Designing a minibinder against an actinomycete plasmid stabilization protein

A phenylalanine marks this site on the target, a plasmid stabilization protein from Actinomycetes. It sits on a strand near the start of the chain, with helices alongside.

Target sequence: MSYSVLFRHNAERDAERAQDWYSLHAPEQVDRFTDDLAATITSIRQSPYAFRVLRRDARRAALRIFPYLVWYRIHDELQVIEVLAVVHQRQEHERLQSHLD

Starting binder sequence: SKKRAKKIFKKIKKDIEEDGNNYLIYAESEKDEEIVDEALEAFENGDLEKLKELANSEDISESVRLLVMQMYEVAKKKQ

Backbone model:
């Protein structure tokens, strides 16, 4: 069982911002962050329903090493995982209050 | 920043394509994002005419076009 992945524009920008932050503050961690995010996407694709539902059909999966969460939605008929956001754990509450759509 | 984002999506794309018939879709432009929004709504509504129109949009990435074409075919089979 396998899914294609759709990165929404905001999620793409979230990933860019996170990577930029590590590039500036901890450049030696950039490749590790990239690998951790990619591995998390793989985990979602392998077991898309294993992670908790948040709101409006959104689910969340935590990265293994870095303090980020991937918010996503499942489109079963299309076999697509829609990645909605890549959110730092400390900012999750604020991000949920602002917008998750 | 686009160079760095391209690197991270290159890795994700590689991982997805190892699984065979799957692909990575991402918005390369504001037009891509608009088309994805409209296509998802049209797909939920079963609007085949709108999906066909969106699939023929100019100035969208190949991955977005493929996604919309897939939406059309899936929605068509539900009819």
């Amino acid at each position: 069982m396998s899914y294609s992945v759709l990165f929404r524009h905001n999620a793409e920008r979230d990933a860019e911002r996170a990577q930029d932050w590590y590039s500036l503050h901890a450049p030696e961690q950039v490749d590790r962050f990239t690998d951790d995010l990619a591995a998390t996407i793989t985990s979602i694709r392998q077991s898309p329903y294993a992670f908790r539902v948040l709101r409006r059909d959104a689910r969340r999966a935590a990265l293994r090493i870095f303090p980020y969460l991937v918010w996503y939605r499942i489109h079963d008929e299309l076999q697509v995982i829609e990645v909605l956001a890549v959110v730092h754990q400390r900012q999750e509450h604020e991000r949920l209050q602002s917008h998750l759509d | 920043s686009k160079k760095r984002a391209k690197k991270i999506f290159k890795k994700i794309k590689k991982d997805i394509e190892e699984d065979g018939n799957n692909y990575l879709i991402y918005a390369e432009s504001e037009k891509d994002e608009e088309i994805v929004d409209e296509a998802l709504e049209a797909f939920e509504n079963g609007d085949l005419e709108k999906l066909k129109e969106l699939a023929n949009s100019e100035d969208i990435s190949e991955s977005v076009r493929l996604l919309v074409m897939q939406m059309y075919e899936v929605a068509k089979k539900k009819q």

All structures and effects on binding described here were computed rather than measured.

In the starting model, the binder's first helix lay against that phenylalanine, target F7, and the nearby target helices. Binder Y23 and I25 paired their backbones with the target strand, the second helix met target R8, and the fourth reached target E77 and L78. Each candidate changed the binder and was compared with the parent sequence, meaning the best design up to that point.

Candidate 1. K7V replaced a first-helix lysine salt-bridged to target D31, L24E a strand leucine against target V5 and F7, and F43E a second-helix phenylalanine on target L78. With these changes included, the binder was predicted to fall far short of the parent sequence. The salt bridge vanished, binder E24 only grazed target V5, and binder E43 sat near target E77. Like-charge repulsion and weakened strand pairing probably both hurt.

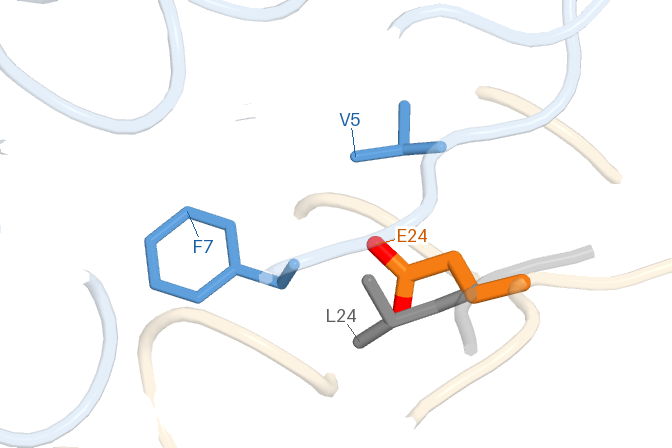
L24E beside target V5 and F7, with the old side chain gray, the new one orange and target residues blue. Throughout, dashed lines are the polar contacts of just the one model drawn; the text counts only contacts that most of the models share.

Candidate 2. F9I altered a first-helix contact with target F7 and E12, L40Q a second-helix residue at the interface's fringe, and K78E a fourth-helix salt bridge to target E77. Modelled binding dropped. Binder I9 kept both partners and Q40 hydrogen-bonded to target R8, but binder E78 found no steady contact, making the charge reversal a likely cost.

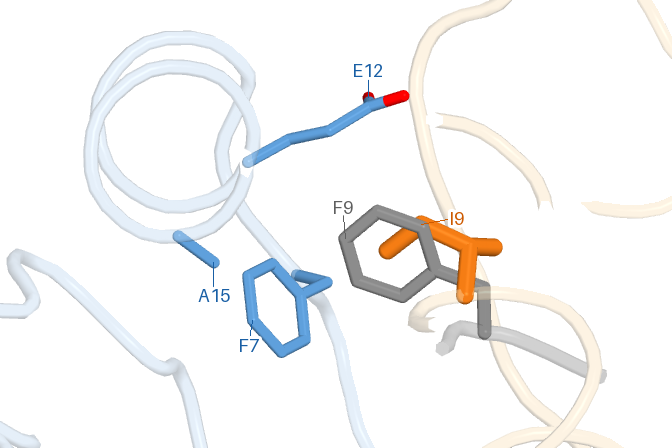
F9I with target F7, E12 and A15.

Candidate 3. F9S removed the ring lying on target F7 and E12, and I25Q replaced the strand isoleucine resting on target L6. Against the parent sequence, this variant lost heavily on predicted affinity. Binder S9 scarcely reached target E12, while binder Q25 kept its backbone pairing but left target L6. Polar side chains apparently covered these nonpolar surfaces poorly.

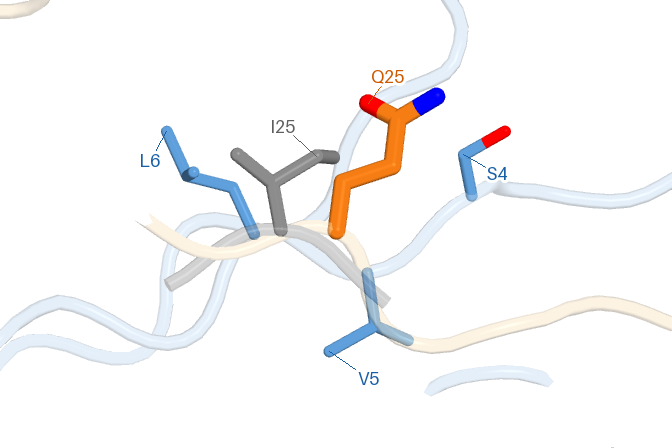
I25Q with target S4, V5 and L6.

Candidate 4. L24A and F43T shortened the side chains touching target V5 and F7, and target L78, respectively. Computed binding came out about equal to that of the parent sequence, which was retained. Both positions lost most or all of their contact, but binder Y26 settled on target F7 and E12, and binder A27 extended the backbone pairing. Those gains may have compensated.

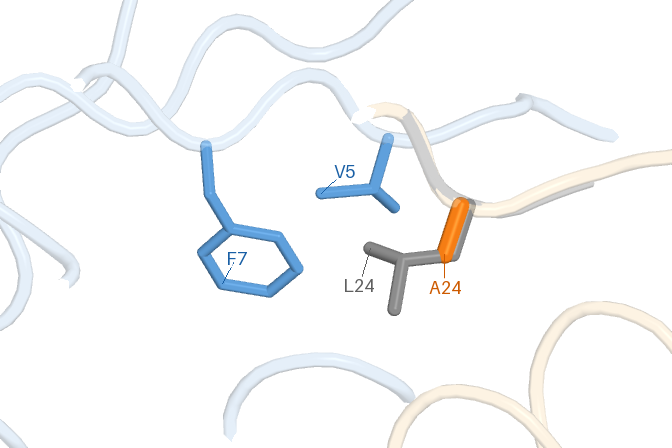
L24A with target V5 and F7.

Candidate 5. R4L and I16T changed the two ends of the first helix, where the old residues touched target Q19, and target V5 and R45, respectively. With both included, the binder was expected to track the parent sequence closely, and neither was kept. Binder L4 made only glancing contacts, and T16 held target R45 but not V5, suggesting some tolerance at both ends.

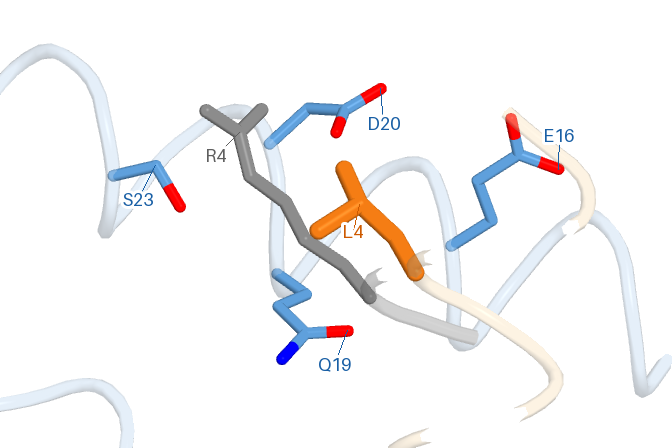
R4L with target E16, Q19, D20 and S23.

Candidate 6. I16F enlarged the residue on target V5 and R45, while I25S shrank the one on target L6. Binding fell, according to the model. Binder F16 additionally reached target I41, and binder S25 still touched target L6, but binder I12 came away from target F7. The ring may have crowded the helix, or serine offered too little nonpolar surface.

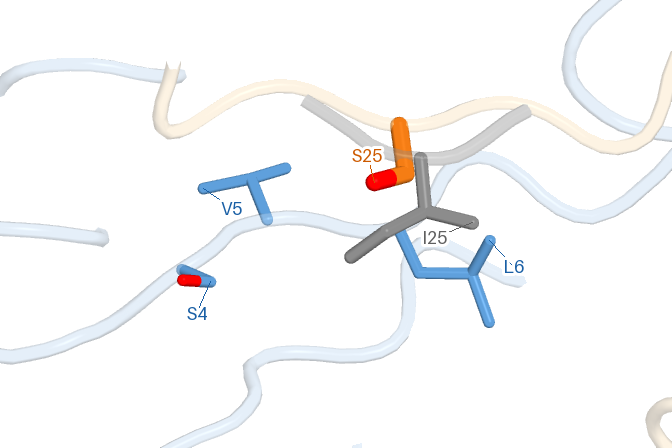
I25S with target S4, V5 and L6.

Candidate 7. N22H replaced a loop asparagine hydrogen-bonded to target S2 and S4, I25E the isoleucine on target L6, and Q70N a fourth-helix glutamine bonded to the backbone of target L78. The variant lost badly to the parent sequence on computed affinity. Those hydrogen bonds disappeared, and binder E25 kept only its backbone pairing. A charge beside the greasy target L6 was plausibly costly.

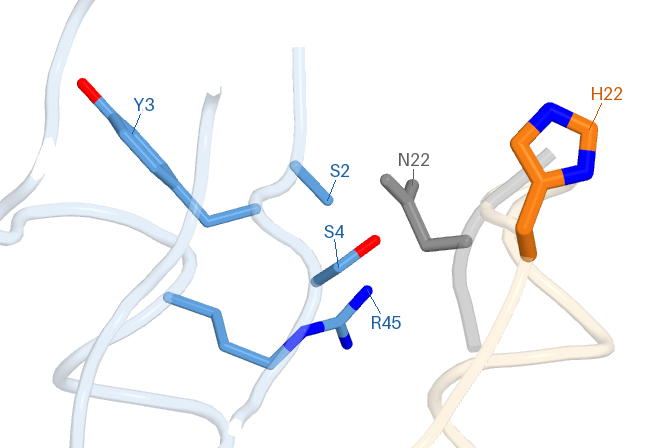
N22H with target S2, Y3, S4 and R45.

Candidate 8. I8L changed a first-helix residue touching target Q19, T34 and L37, and N22A removed the asparagine bonded to target S2 and S4. Predicted binding came out stronger, and this became the parent sequence. Binder L8 lay against target T34, L37 and A38, while binder A22 made only light contacts. New links joined binder R4 to target S23 and binder K11 to target D35. The helix may have seated better, though neither change was tested alone.

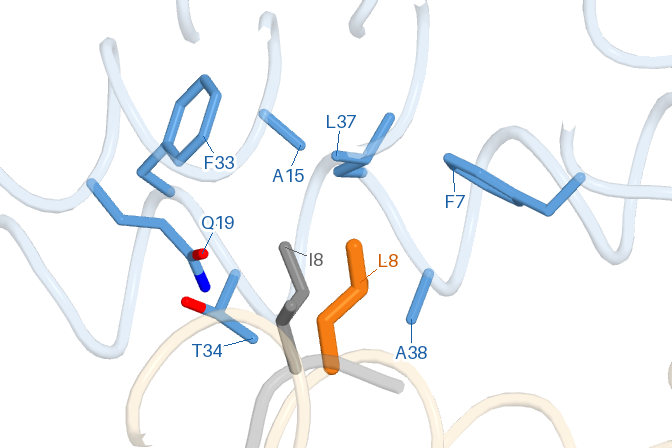
I8L with target F7, Q19, T34, L37 and A38.

Candidate 9. K7R altered the salt bridge to target D31, L24M the contact with target V5, and F43L the contact with target L78. Carrying these, the binder was predicted to underperform the parent sequence. Binder M24 moved to target F7 and binder L43 stayed on target L78, but binder R7 had no steady partner. Keeping the charge had not kept the salt bridge, which may explain the decline.

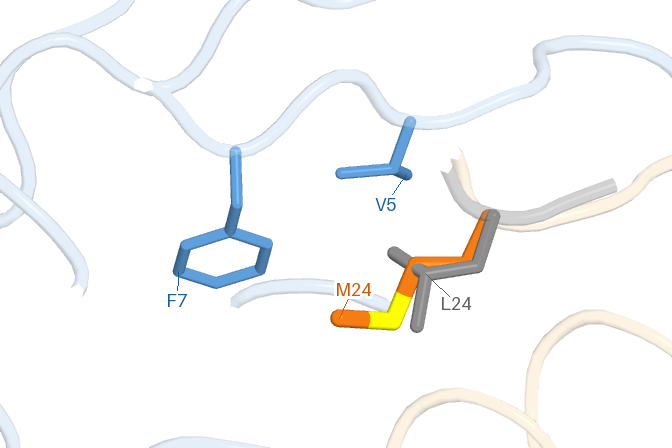
L24M with target V5 and F7.

Candidate 10. I12L changed the first-helix residue against target F7, A38 and I41, I16V trimmed the one on target V5 and R45, and Q70M replaced the hydrogen bond to target L78. Modelled binding rose, and all three entered the parent sequence. Binder L12 and V16 kept the same partners, while M70 brushed target S4, L78 and V80. A subtly better fit was possible, but the contacts did not explain the gain.

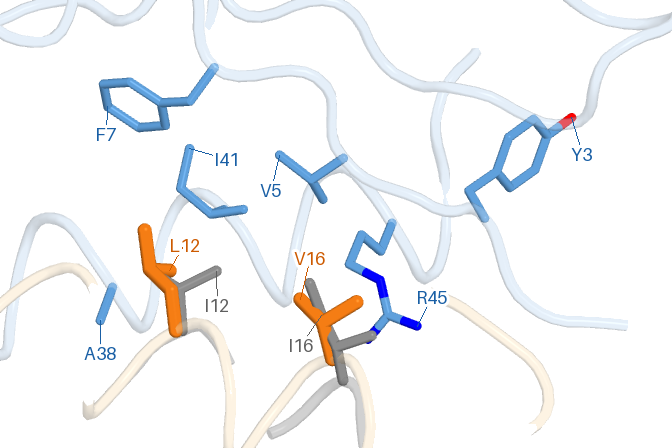
I12L and I16V with target V5, F7, A38, I41 and R45.

Candidate 11. K11L replaced the first-helix lysine paired with target D35, L12A the leucine on target F7, A38 and I41, and I25R the isoleucine on target L6. Against the parent sequence, predicted affinity was far lower. The binder shifted position, with its L11 reaching target F7, L37 and A38, its A12 losing contact, and its R25 leaving target L6. Losing nonpolar anchors and a salt bridge together probably unseated it.

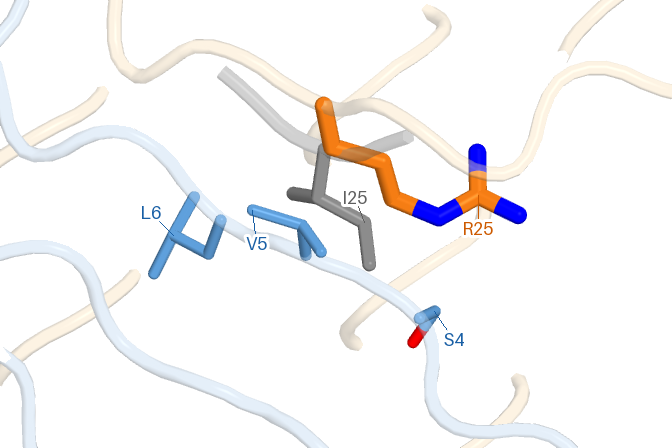
I25R with target S4, V5 and L6.

Candidate 12. L24K and I25V changed the strand residues on target V5 and L6, and V74I a fourth-helix residue on target E77 and L78. Computed binding came out much weaker than for the parent sequence. Binder V25 kept its contacts, I74 touched only target L78, and binder K24 hardly met target V5, which binder V16 also left. Since alanine had been tolerated at position 24, the charge was a likelier culprit than lost packing there.

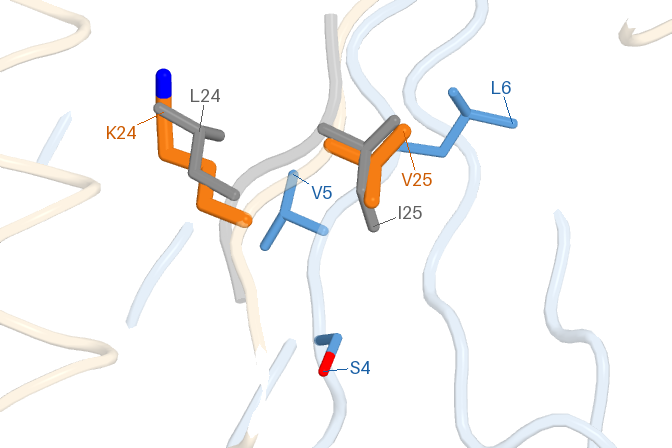
I25V and L24K with target S4, V5 and L6.

Candidate 13. K2N changed a first-helix residue grazing target E16, A22K the loop residue on target S2, and L67S a fourth-helix leucine on target L6. With these in place, the binder was expected to trail the parent sequence by a wide margin. Binder N2 stayed marginal and K22 bonded to the backbone of target S2, but binder S67 lost contact. Uncovering target L6 seemed the likeliest cost.

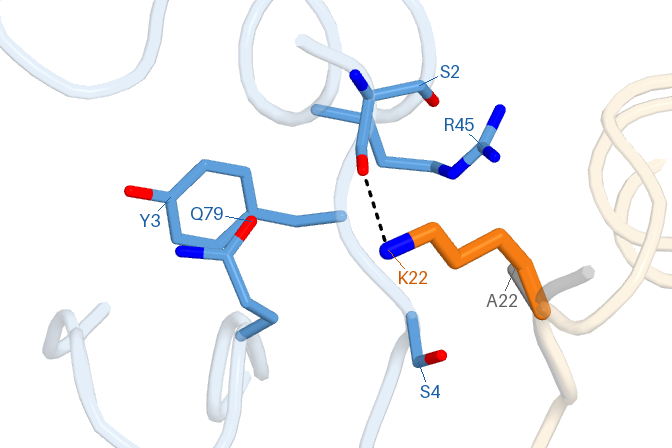
A22K with target S2, Y3, S4 and R45.

Candidate 14. L8A shortened the leucine on target T34 and L37, A22V enlarged the residue on target S2, and Y26F altered a loop residue skimming target F7. Binding dropped steeply in the model. Binder V22 kept its partner and F26 gained target F7 and E12, but binder A8 lost target L37, and binder R4 left target Q19 and D20. Alanine probably left the helix poorly supported.

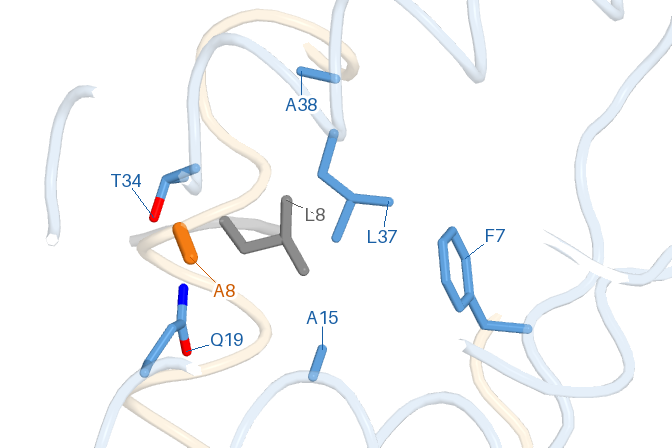
L8A with target F7, Q19, T34, L37 and A38.

Candidate 15. R4H replaced an arginine now engaging target Q19, D20 and S23, L24N the leucine on target V5, and L40Q a fringe residue near target R8. This variant lost heavily to the parent sequence on predicted affinity. Binder H4 made a hydrogen bond to target D20 in place of a salt bridge, and binder Q40 remained peripheral. Binder N24 only skimmed target V5, and asparagine's poor fit to strands may have contributed.

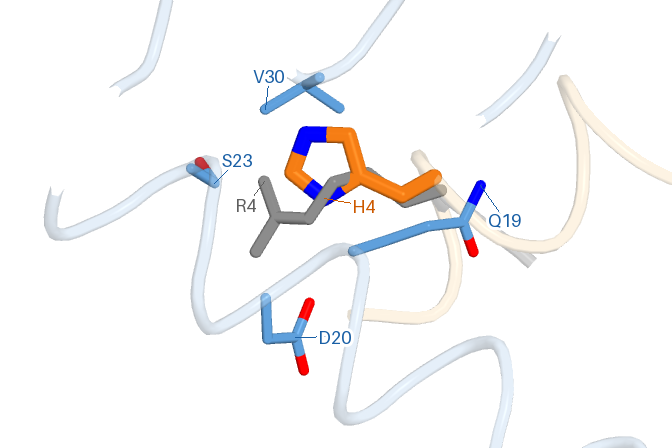
R4H with target Q19, D20, S23 and V30.

Candidate 16. L8S replaced the leucine on target T34 and L37, and K78Q the lysine paired with target E77. Modelled binding came out weaker than for the parent sequence. Both new residues made only faint contact, while binder F9 picked up target T34, L37 and A38. The ring perhaps partly filled the vacancy, without making up for the lost leucine and salt bridge.

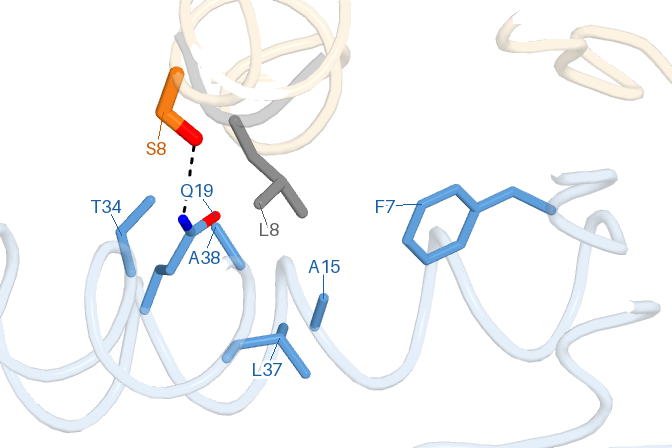
L8S with target F7, Q19, T34, L37 and A38.

Candidate 17. L12A shortened the residue on target F7, A38 and I41, V16L lengthened the one on target V5 and R45, and M70L changed a light contact near target L78. With these included, the binder was predicted to fall behind the parent sequence. Binder L70 rested on target L78, but binder L16 lost target V5, and binder A12 again had no steady partner. Alanine was probably too short to reach.

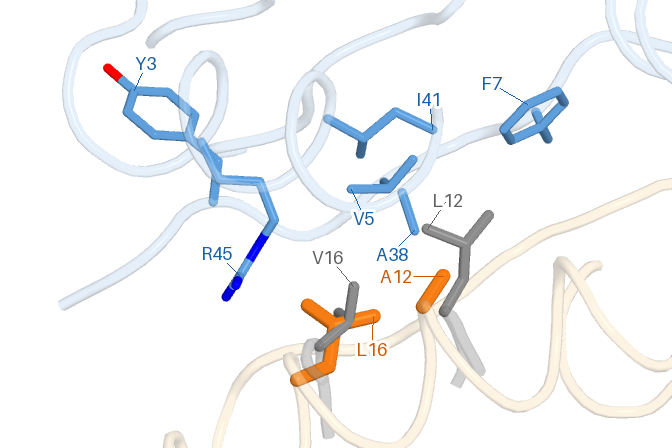
V16L and L12A with target V5, F7, A38, I41 and R45.

Candidate 18. V16T changed the residue on target V5 and R45, Y23K a strand residue bonded through its backbone to target S4 and V5, and Y26E the tyrosine skimming target F7. Computed binding declined. Binder K23 kept the backbone bonds, and T16 held only target R45. Binder E26 lay against target E12, and because threonine had earlier been tolerated at position 16, this like-charge pairing was the stronger suspect.

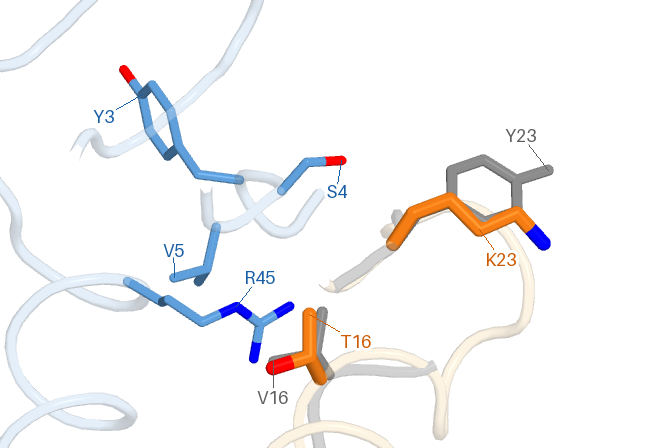
V16T and Y23K with target Y3, S4, V5 and R45.

Candidate 10 was the best design overall, carrying I8L, N22A, I12L, I16V and Q70M. It was predicted to bind far better than the starting design, with a confidently modelled interface.

Final binder sequence: SKKRAKKLFKKLKKDVEEDGNAYLIYAESEKDEEIVDEALEAFENGDLEKLKELANSEDISESVRLLVMMMYEVAKKKQ

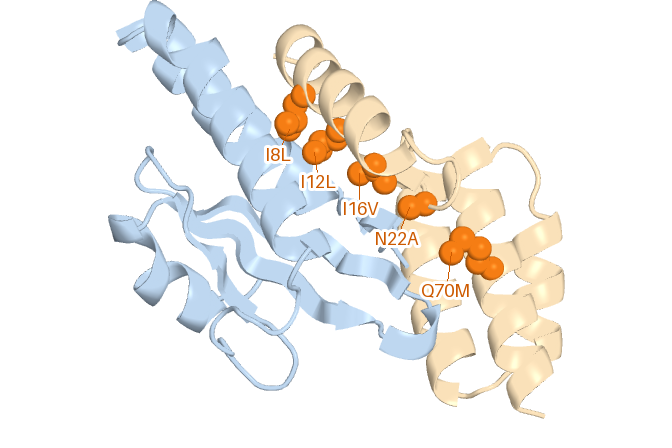
The final complex, with the target pale blue, the binder pale orange and side chains that differ from the start as orange spheres.

The predictions favored a binder that pairs with the target's strand and covers the nonpolar surfaces on both sides, though changes always came in groups, so single-position lessons remain inferences. On one side, they favored leucines at binder positions 8 and 12 against target T34, L37, F7, A38 and I41, with phenylalanine at 9 and a compact residue at 16. On the other, they favored binder I25 and L67 over target L6. Binder positions 23 and 25 supplied the backbone pairing, while position 24 did best with leucine or alanine and position 22 accepted alanine.

Around this core, the models favored complementary charges, with binder R4, K7, K11 and K78 facing target D20, D31, D35 and E77, and binder E33 and D37 facing target R8. They disfavored very small residues at binder positions 8 and 12, polar or charged ones at 24, 25 and 67, and acids beside target E12 or E77.